# Nanobody variants against a bacterial DUF5666 domain-containing protein

Target, a DUF5666 domain-containing protein: MVTMLATVVQSWNTTQVLVTDNSNGQEVLVNTSFNTGNLSAGDQVRIVYDGIMTASIPPQISAQSICVQRLY

Starting nanobody, numbered sequentially along the chain: EVQLLESGGGEVQPGGSLRLSCAASGFTVSTSYMSWYRQAPGKQREWVSVIIFGGITLYAESVKGRFTISRDNAKNTLYLQMSSLRAEDTAVYYCAKTDILSPTSLKIYWGQGTLVTVKP

Modelled complex:
Amino acid sequence: MVTMLATVVQSWNTTQVLVTDNSNGQEVLVNTSFNTGNLSAGDQVRIVYDGIMTASIPPQISAQSICVQRLY
Amino acid sequence: EVQLLESGGGEVQPGGSLRLSCAASGFTVSTSYMSWYRQAPGKQREWVSVIIFGGITLYAESVKGRFTISRDNAKNTLYLQMSSLRAEDTAVYYCAKTDILSPTSLKIYWGQGTLVTVKP
Repeated sequence: MVTMLATVVQSWNTTQVLVTDNSNGQEVLVNTSFNTGNLSAGDQVRIVYDGIMTASIPPQISAQSICVQRLY
Repeated sequence: EVQLLESGGGEVQPGGSLRLSCAASGFTVSTSYMSWYRQAPGKQREWVSVIIFGGITLYAESVKGRFTISRDNAKNTLYLQMSSLRAEDTAVYYCAKTDILSPTSLKIYWGQGTLVTVKP
């Protein structure tokens, strides 16, 4: 399992969200089989996935979990 | 249509500062997903910074605290203020606009680049 720290760019719906990977600026479409809730542009998220990215543009992942990260 | 023209590159000593500009036409910078990238000789192009919707900014770890991305709505221009420059910052710097067309479709427009040289 791989962890990505990312910033929400645009939430398309409760199972598809576009993020920017904080480490390399890569736009990634995150797909889920669960409801992500209301993610807003700028939210800092920790995403767990299997390390597999598609070769598409944007690359896509299937998230095992997404959590909003707070710095308190 | 979409045009990006970088300027402000040049030769600078270590520890120096430069401000890069990216003059945009064909779209509005203030509502766009805008990035800076750089490419050093013999290396892959690497991400430097992004300003996304709502004005949120992100930086590559190697430039955090030294570089600032910003924009001027009246001039429709994106900036990269670079300070505490190091030899490893020597590269051609590119402005980029990312269009998010659908969940599965992005289009990236690139400028032609401006050279920054940090002489030891």

All structures and effects described here come from comparing computer predictions of the complex, and none was measured.

## CDR3 near target I57, P58 and W12

The first design made the change S105L in CDR3, where the serine only grazed target loop residues I57 and P58. Predicted binding was essentially unchanged, and the starting sequence remained the parent. Leucine made the same marginal contacts, so its extra hydrophobic surface probably stayed exposed.

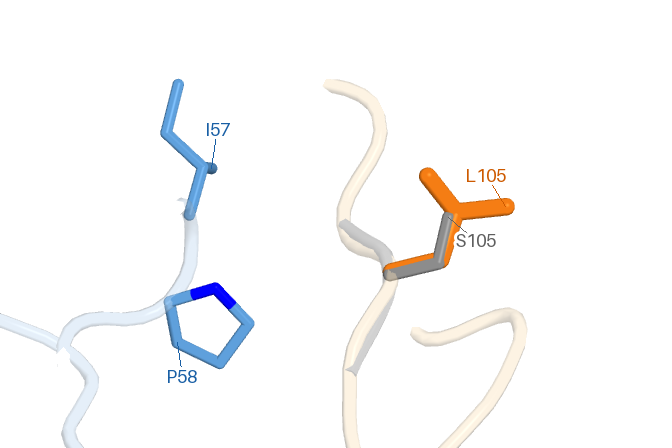
S105L beside target I57 and P58, with the old side chain in gray, the new one in orange and target residues in blue. Only one of the repeated predictions is pictured each time, with dashes for its possible hydrogen bonds; the discussion ignores those that don't recur across predictions.

S102H and P103R were tried together in CDR3. S102 had made slight contact with target W12, while P103 rested against target W12 and L29. This design was expected to be a much weaker binder and was dropped. It had no reliably predicted binding position. A long, charged arginine may suit that hydrophobic patch poorly, although the histidine could also have contributed.

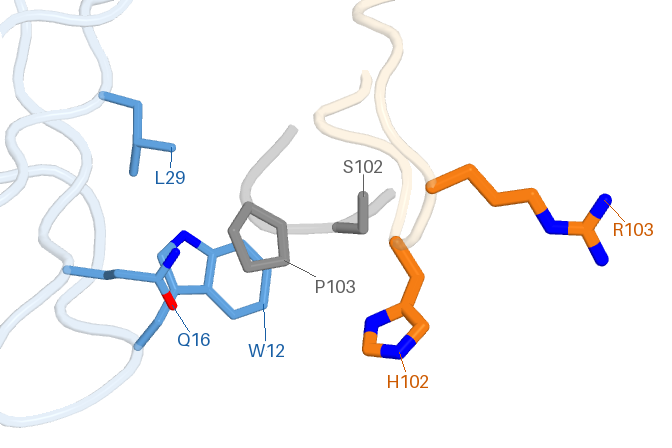
S102H and P103R, overlaid on the parent's pose, with target W12, Q16 and L29.

## CDR2 near target A41

G54T added a side chain at a CDR2 position that had no consistent contact with the target. The change was expected to help, and this design became the parent. T54 settled against A41 in a target loop, suggesting that threonine reached a surface that glycine had left uncovered.

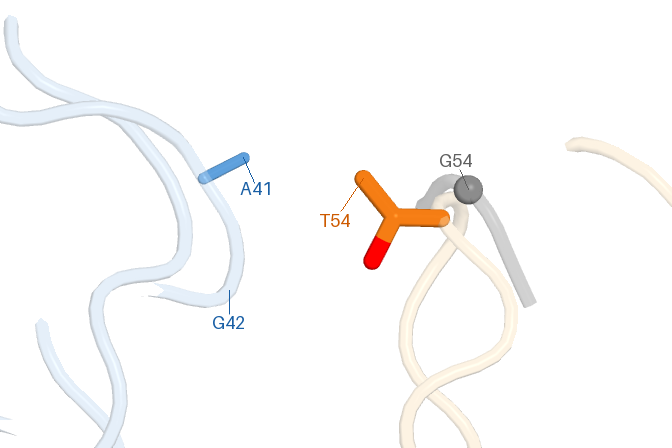
G54T with target A41 and G42.

## CDR1 and the target strands at V9, T20 and E27

The next design combined Y33G in CDR1 with I100Y in CDR3. Y33 had lain against target V9 and E27 and formed hydrogen bonds to target T20 and E27, while I100 contacted target W12 and L18. Predicted binding was far weaker, so neither change was kept. G33 made no stable contact, whereas Y100 retained target W12 and L18 and also reached V9 and E27. That broader packing apparently could not replace the ring and hydrogen bonds of Y33, though Y100 may have carried its own cost.

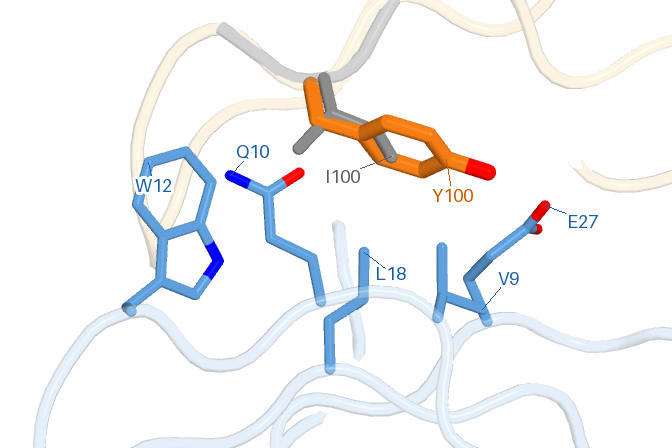
I100Y with target V9, Q10, W12, L18 and E27.

Y33R was paired with L58H, replacing both the tyrosine on target V9, T20 and E27 and a CDR2 leucine that leaned on target T20. The pair was expected to hurt severely, and the parent stood. The complex was too uncertain to show new contacts. Arginine could in principle pair with target E27, but both changes put more polar groups where the parent had packed closely, which may have been costly.

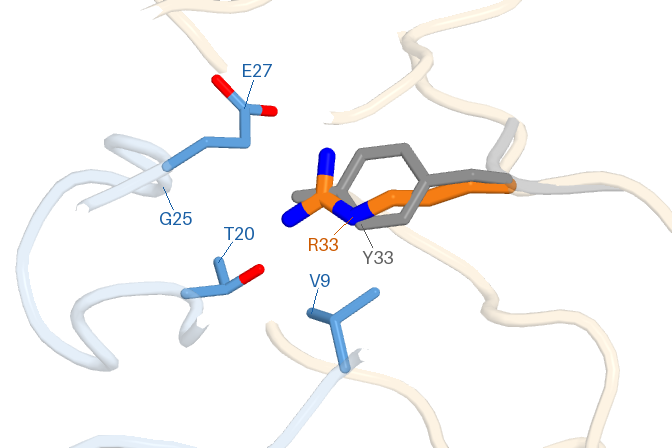
Y33R, overlaid on the parent's pose, with target V9, T20, G25 and E27.

Y33F and I52L came next. The first removed the hydroxyl that bonded to target T20 and E27, and the second reshaped a CDR2 side chain that, in this parent, only brushed target T7, V8 and G42. Predicted binding was much weaker, and the design was set aside. No dependable arrangement of the two proteins emerged. Because phenylalanine keeps the ring, the result suggested that the hydroxyl mattered, but an effect of I52L could not be excluded.

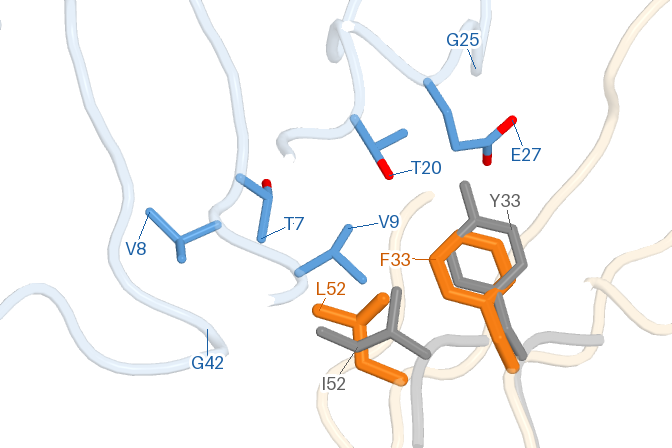
Y33F and I52L with target T7, V8, V9, T20, G25, E27 and G42.

## CDR2 along target A41 and G42

T54N and I56T altered two CDR2 residues that sat against target A41 and G42, respectively. The design was expected to be a stronger binder, and both changes passed into the new parent. N54 kept the packing on target A41 and added a hydrogen bond to its backbone, while T56 still covered target G42. The asparagine amide, well suited to pairing with exposed backbone, was a plausible source of the gain, although the two changes were not separated.

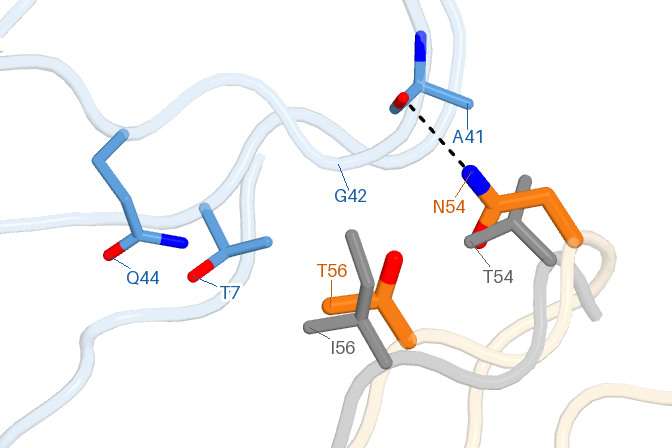
T54N and I56T with target T7, A41, G42 and Q44.

## CDR1 and CDR3 across the target strands

Y33T, made alone, put a short hydroxyl-bearing side chain in place of the tyrosine that engaged target V9, T20 and E27. It was expected to hurt greatly and was not kept. T33 barely reached target E27, and both hydrogen bonds disappeared. A new contact between binder F53 and target A41 did not compensate. This design isolated the importance of Y33, which probably lay in a ring that both covered target V9 and held the hydroxyl out to its partners.

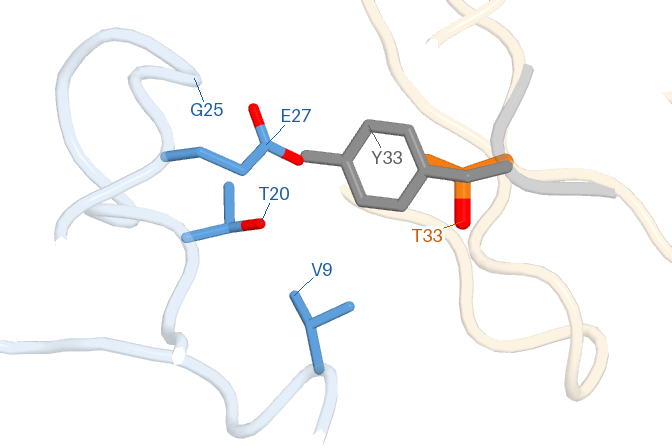
Y33T with target V9, T20, G25 and E27.

The same Y33T change was then combined with I100P, at the isoleucine lying on target W12 and L18. Predicted binding was again far weaker than for the parent, which was retained. T33 only skimmed target V9 and E27, while P100 packed against target Q10, W12 and L18. Binder I52, F53 and T98 gained contacts with target T7, A41 and E27, respectively. These scattered additions seemed a poor substitute for the tyrosine's interactions.

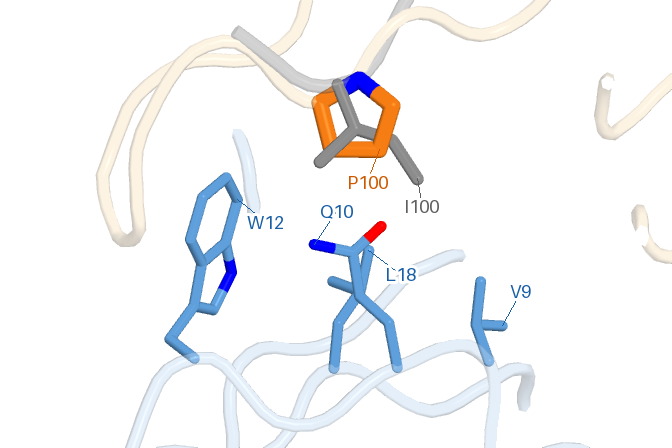
I100P with target V9, Q10, W12 and L18.

P103Y replaced the CDR3 proline that, in this parent, nestled against target W12, Q16 and L29. The design was expected to be a far weaker binder and was discarded. It could not be placed on the target with any certainty. Together with the earlier arginine design, this suggested that the site had little room for a large side chain, or that the loop depended on proline's restricted backbone.

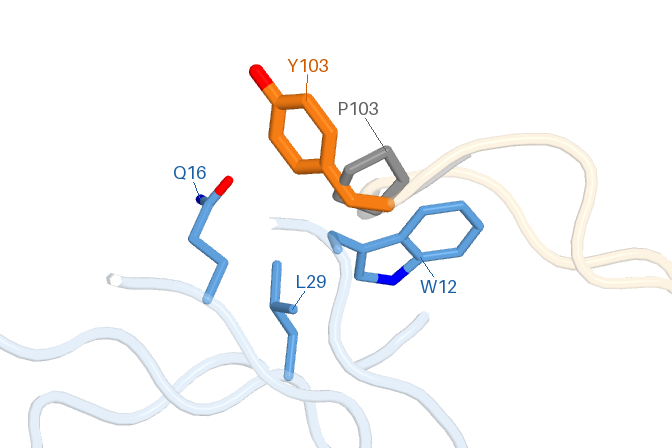
P103Y with target W12, Q16 and L29.

## Around target E27 and P58

I108K introduced a positive charge at a CDR3 position where isoleucine had made no lasting contact with the target. Predicted binding was stronger, and the design became the parent. K108 formed a salt bridge with target E27. The long, flexible lysine probably helped by reaching an acidic group to which isoleucine had nothing to offer.

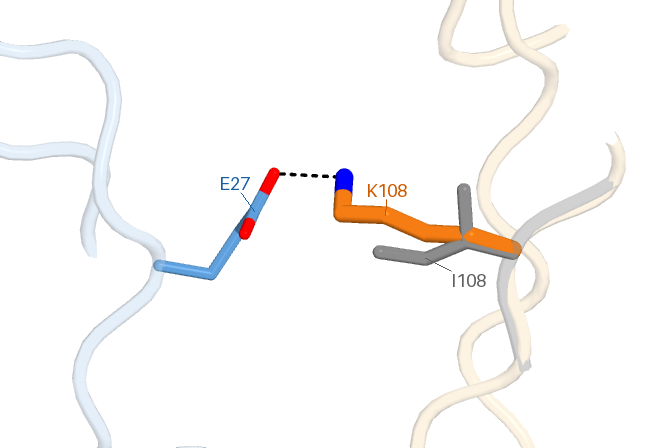
I108K with target E27.

L106F enlarged the CDR3 leucine that rested on target E27 and P58. The change was expected to hurt, so leucine stayed. F106 kept both contacts and added target L18, which left the loss unexplained by contacts alone. A rigid ring may have fitted less comfortably beside target E27 and its polar partners.

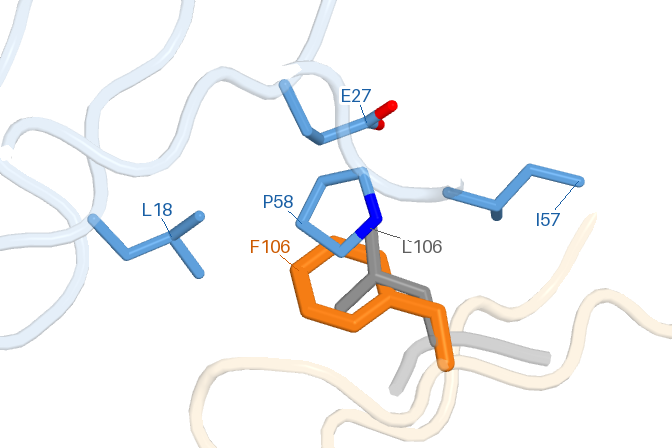
L106F with target L18, E27, I57 and P58.

T56S and K108D trimmed the CDR2 threonine on target G42 and reversed the charge of the lysine paired with target E27. Predicted binding was much weaker, and neither change was carried forward. The modelled complex was too unreliable for its contacts to be read. Loss of the salt bridge and repulsion between binder D108 and target E27 offered a likely explanation, with an unknown contribution from T56S.

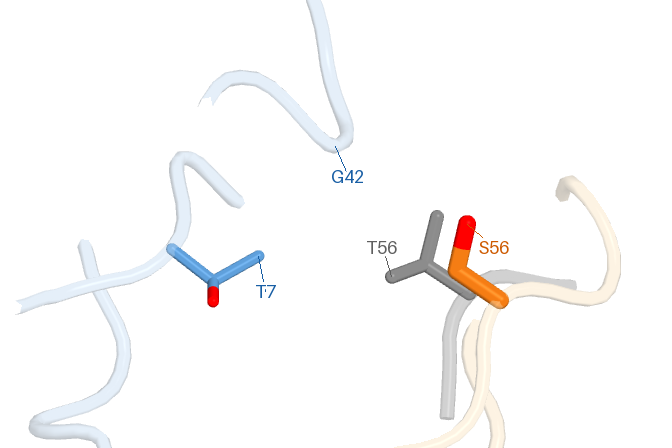
T56S, overlaid on the parent's pose, with target T7 and G42.

Another CDR3 design joined S102L with L106I. S102 had lightly touched target W12, and L106 had packed against target E27 and P58. It was expected to be a weaker binder, leaving the parent in place. L102 now lay on target W12, and I106 added target I57 to the existing contacts, so lost packing did not account for the result. Isoleucine's branch near the backbone, or the added bulk at 102, may have strained the loop.

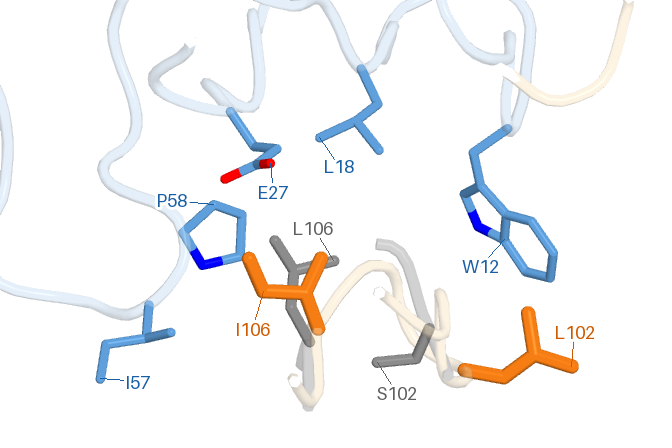
S102L and L106I with target W12, L18, E27, I57 and P58.

## The target loop at A41

N54L exchanged the CDR2 asparagine, which packed on target A41 and bonded to its backbone, for a nonpolar residue of similar size. Predicted binding was weaker, and N54 was retained. Leucine lost the hydrogen bond and scarcely contacted target A41. Elsewhere, binder I52 gained target T7 and framework residue W47 lost target S23. The comparison suggested that this position benefited more from a polar group than from hydrophobic bulk.

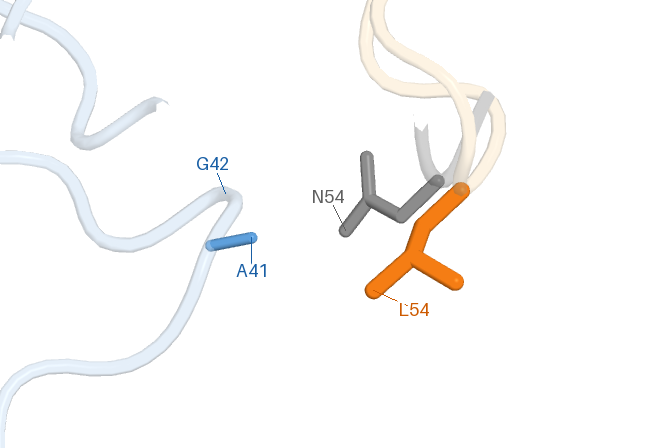
N54L with target A41 and G42.

## The target surface from V9 to W12

Y33N was combined with I100L, changing the tyrosine on target V9, T20 and E27 and the isoleucine on target W12 and L18. The pair was expected to hurt and was not adopted. N33 made only glancing contact with target V9 and Q10, while L100 spread over target Q10, W12, L18 and P58. Binder F53 traded target V9 for A41, and binder W47 lost target S23. The missing tyrosine interactions were again the probable cause. The penalty was smaller than in the other designs lacking Y33, but both the parent and the companion change differed, so asparagine could not be credited.

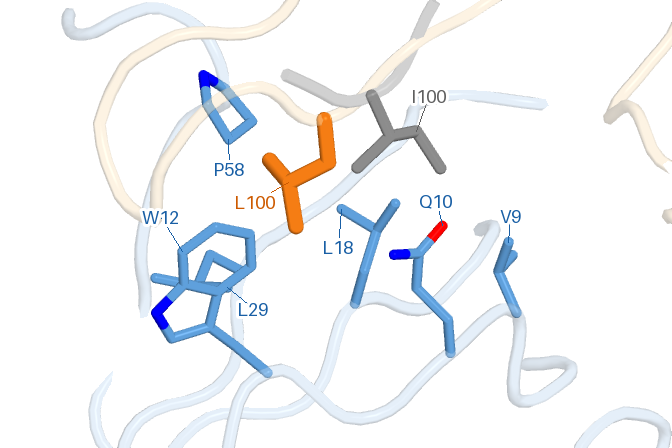
I100L with target V9, Q10, W12, L18, L29 and P58.

S102G removed the CDR3 serine side chain at the edge of target W12. Predicted binding stayed about the same, and the parent was kept. Glycine grazed target W12 much as serine had, implying that the side chain contributed little.

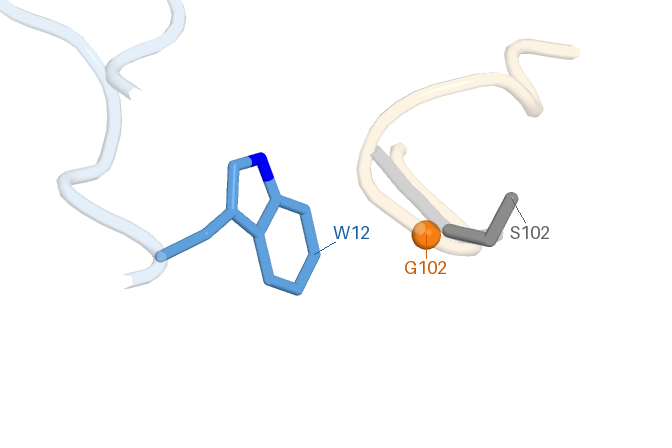
S102G with target W12.

## The whole interface

The best design carried G54N (by way of threonine), I56T and I108K. It was expected to be a much stronger binder than the starting nanobody, and its interface was predicted with confidence.

Its sequence: EVQLLESGGGEVQPGGSLRLSCAASGFTVSTSYMSWYRQAPGKQREWVSVIIFNGTTLYAESVKGRFTISRDNAKNTLYLQMSSLRAEDTAVYYCAKTDILSPTSLKKYWGQGTLVTVKP

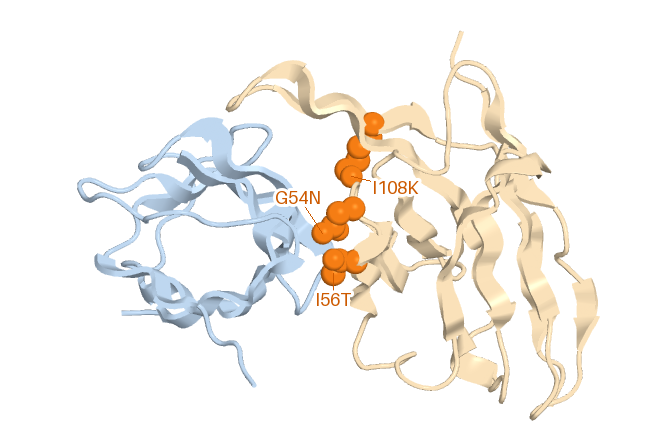
The final complex, with the target in pale blue, the binder in pale orange and side chains that differ from the start as orange spheres.

The predictions favored tyrosine at binder position 33, covering target V9 and hydrogen bonding to target T20 and E27. Every design that replaced it was expected to bind more weakly. They also favored lysine at 108 as a charged partner for target E27, and asparagine at 54 to meet the backbone of target A41, accompanied by threonine at 56 on target G42.

Around these polar contacts, the preferred CDR3 kept nonpolar side chains of moderate size: I100 on target W12 and L18, P103 on target W12 and L29, and L106 on target E27 and P58. Binder I52 and F53 covered target V9, L58 met target T7, T20 and N22, and W47 lay along target S23 to G25, though none of these four was varied alone. Binder positions 102 and 105 accepted glycine and leucine, respectively, with little predicted effect.

The predictions argued against large residues at binder position 103, phenylalanine at 106, leucine at 54 and, probably, a negative charge at 108. They favored preserving hydrogen bonds, complementary charge and a close fit over simply touching more of the target.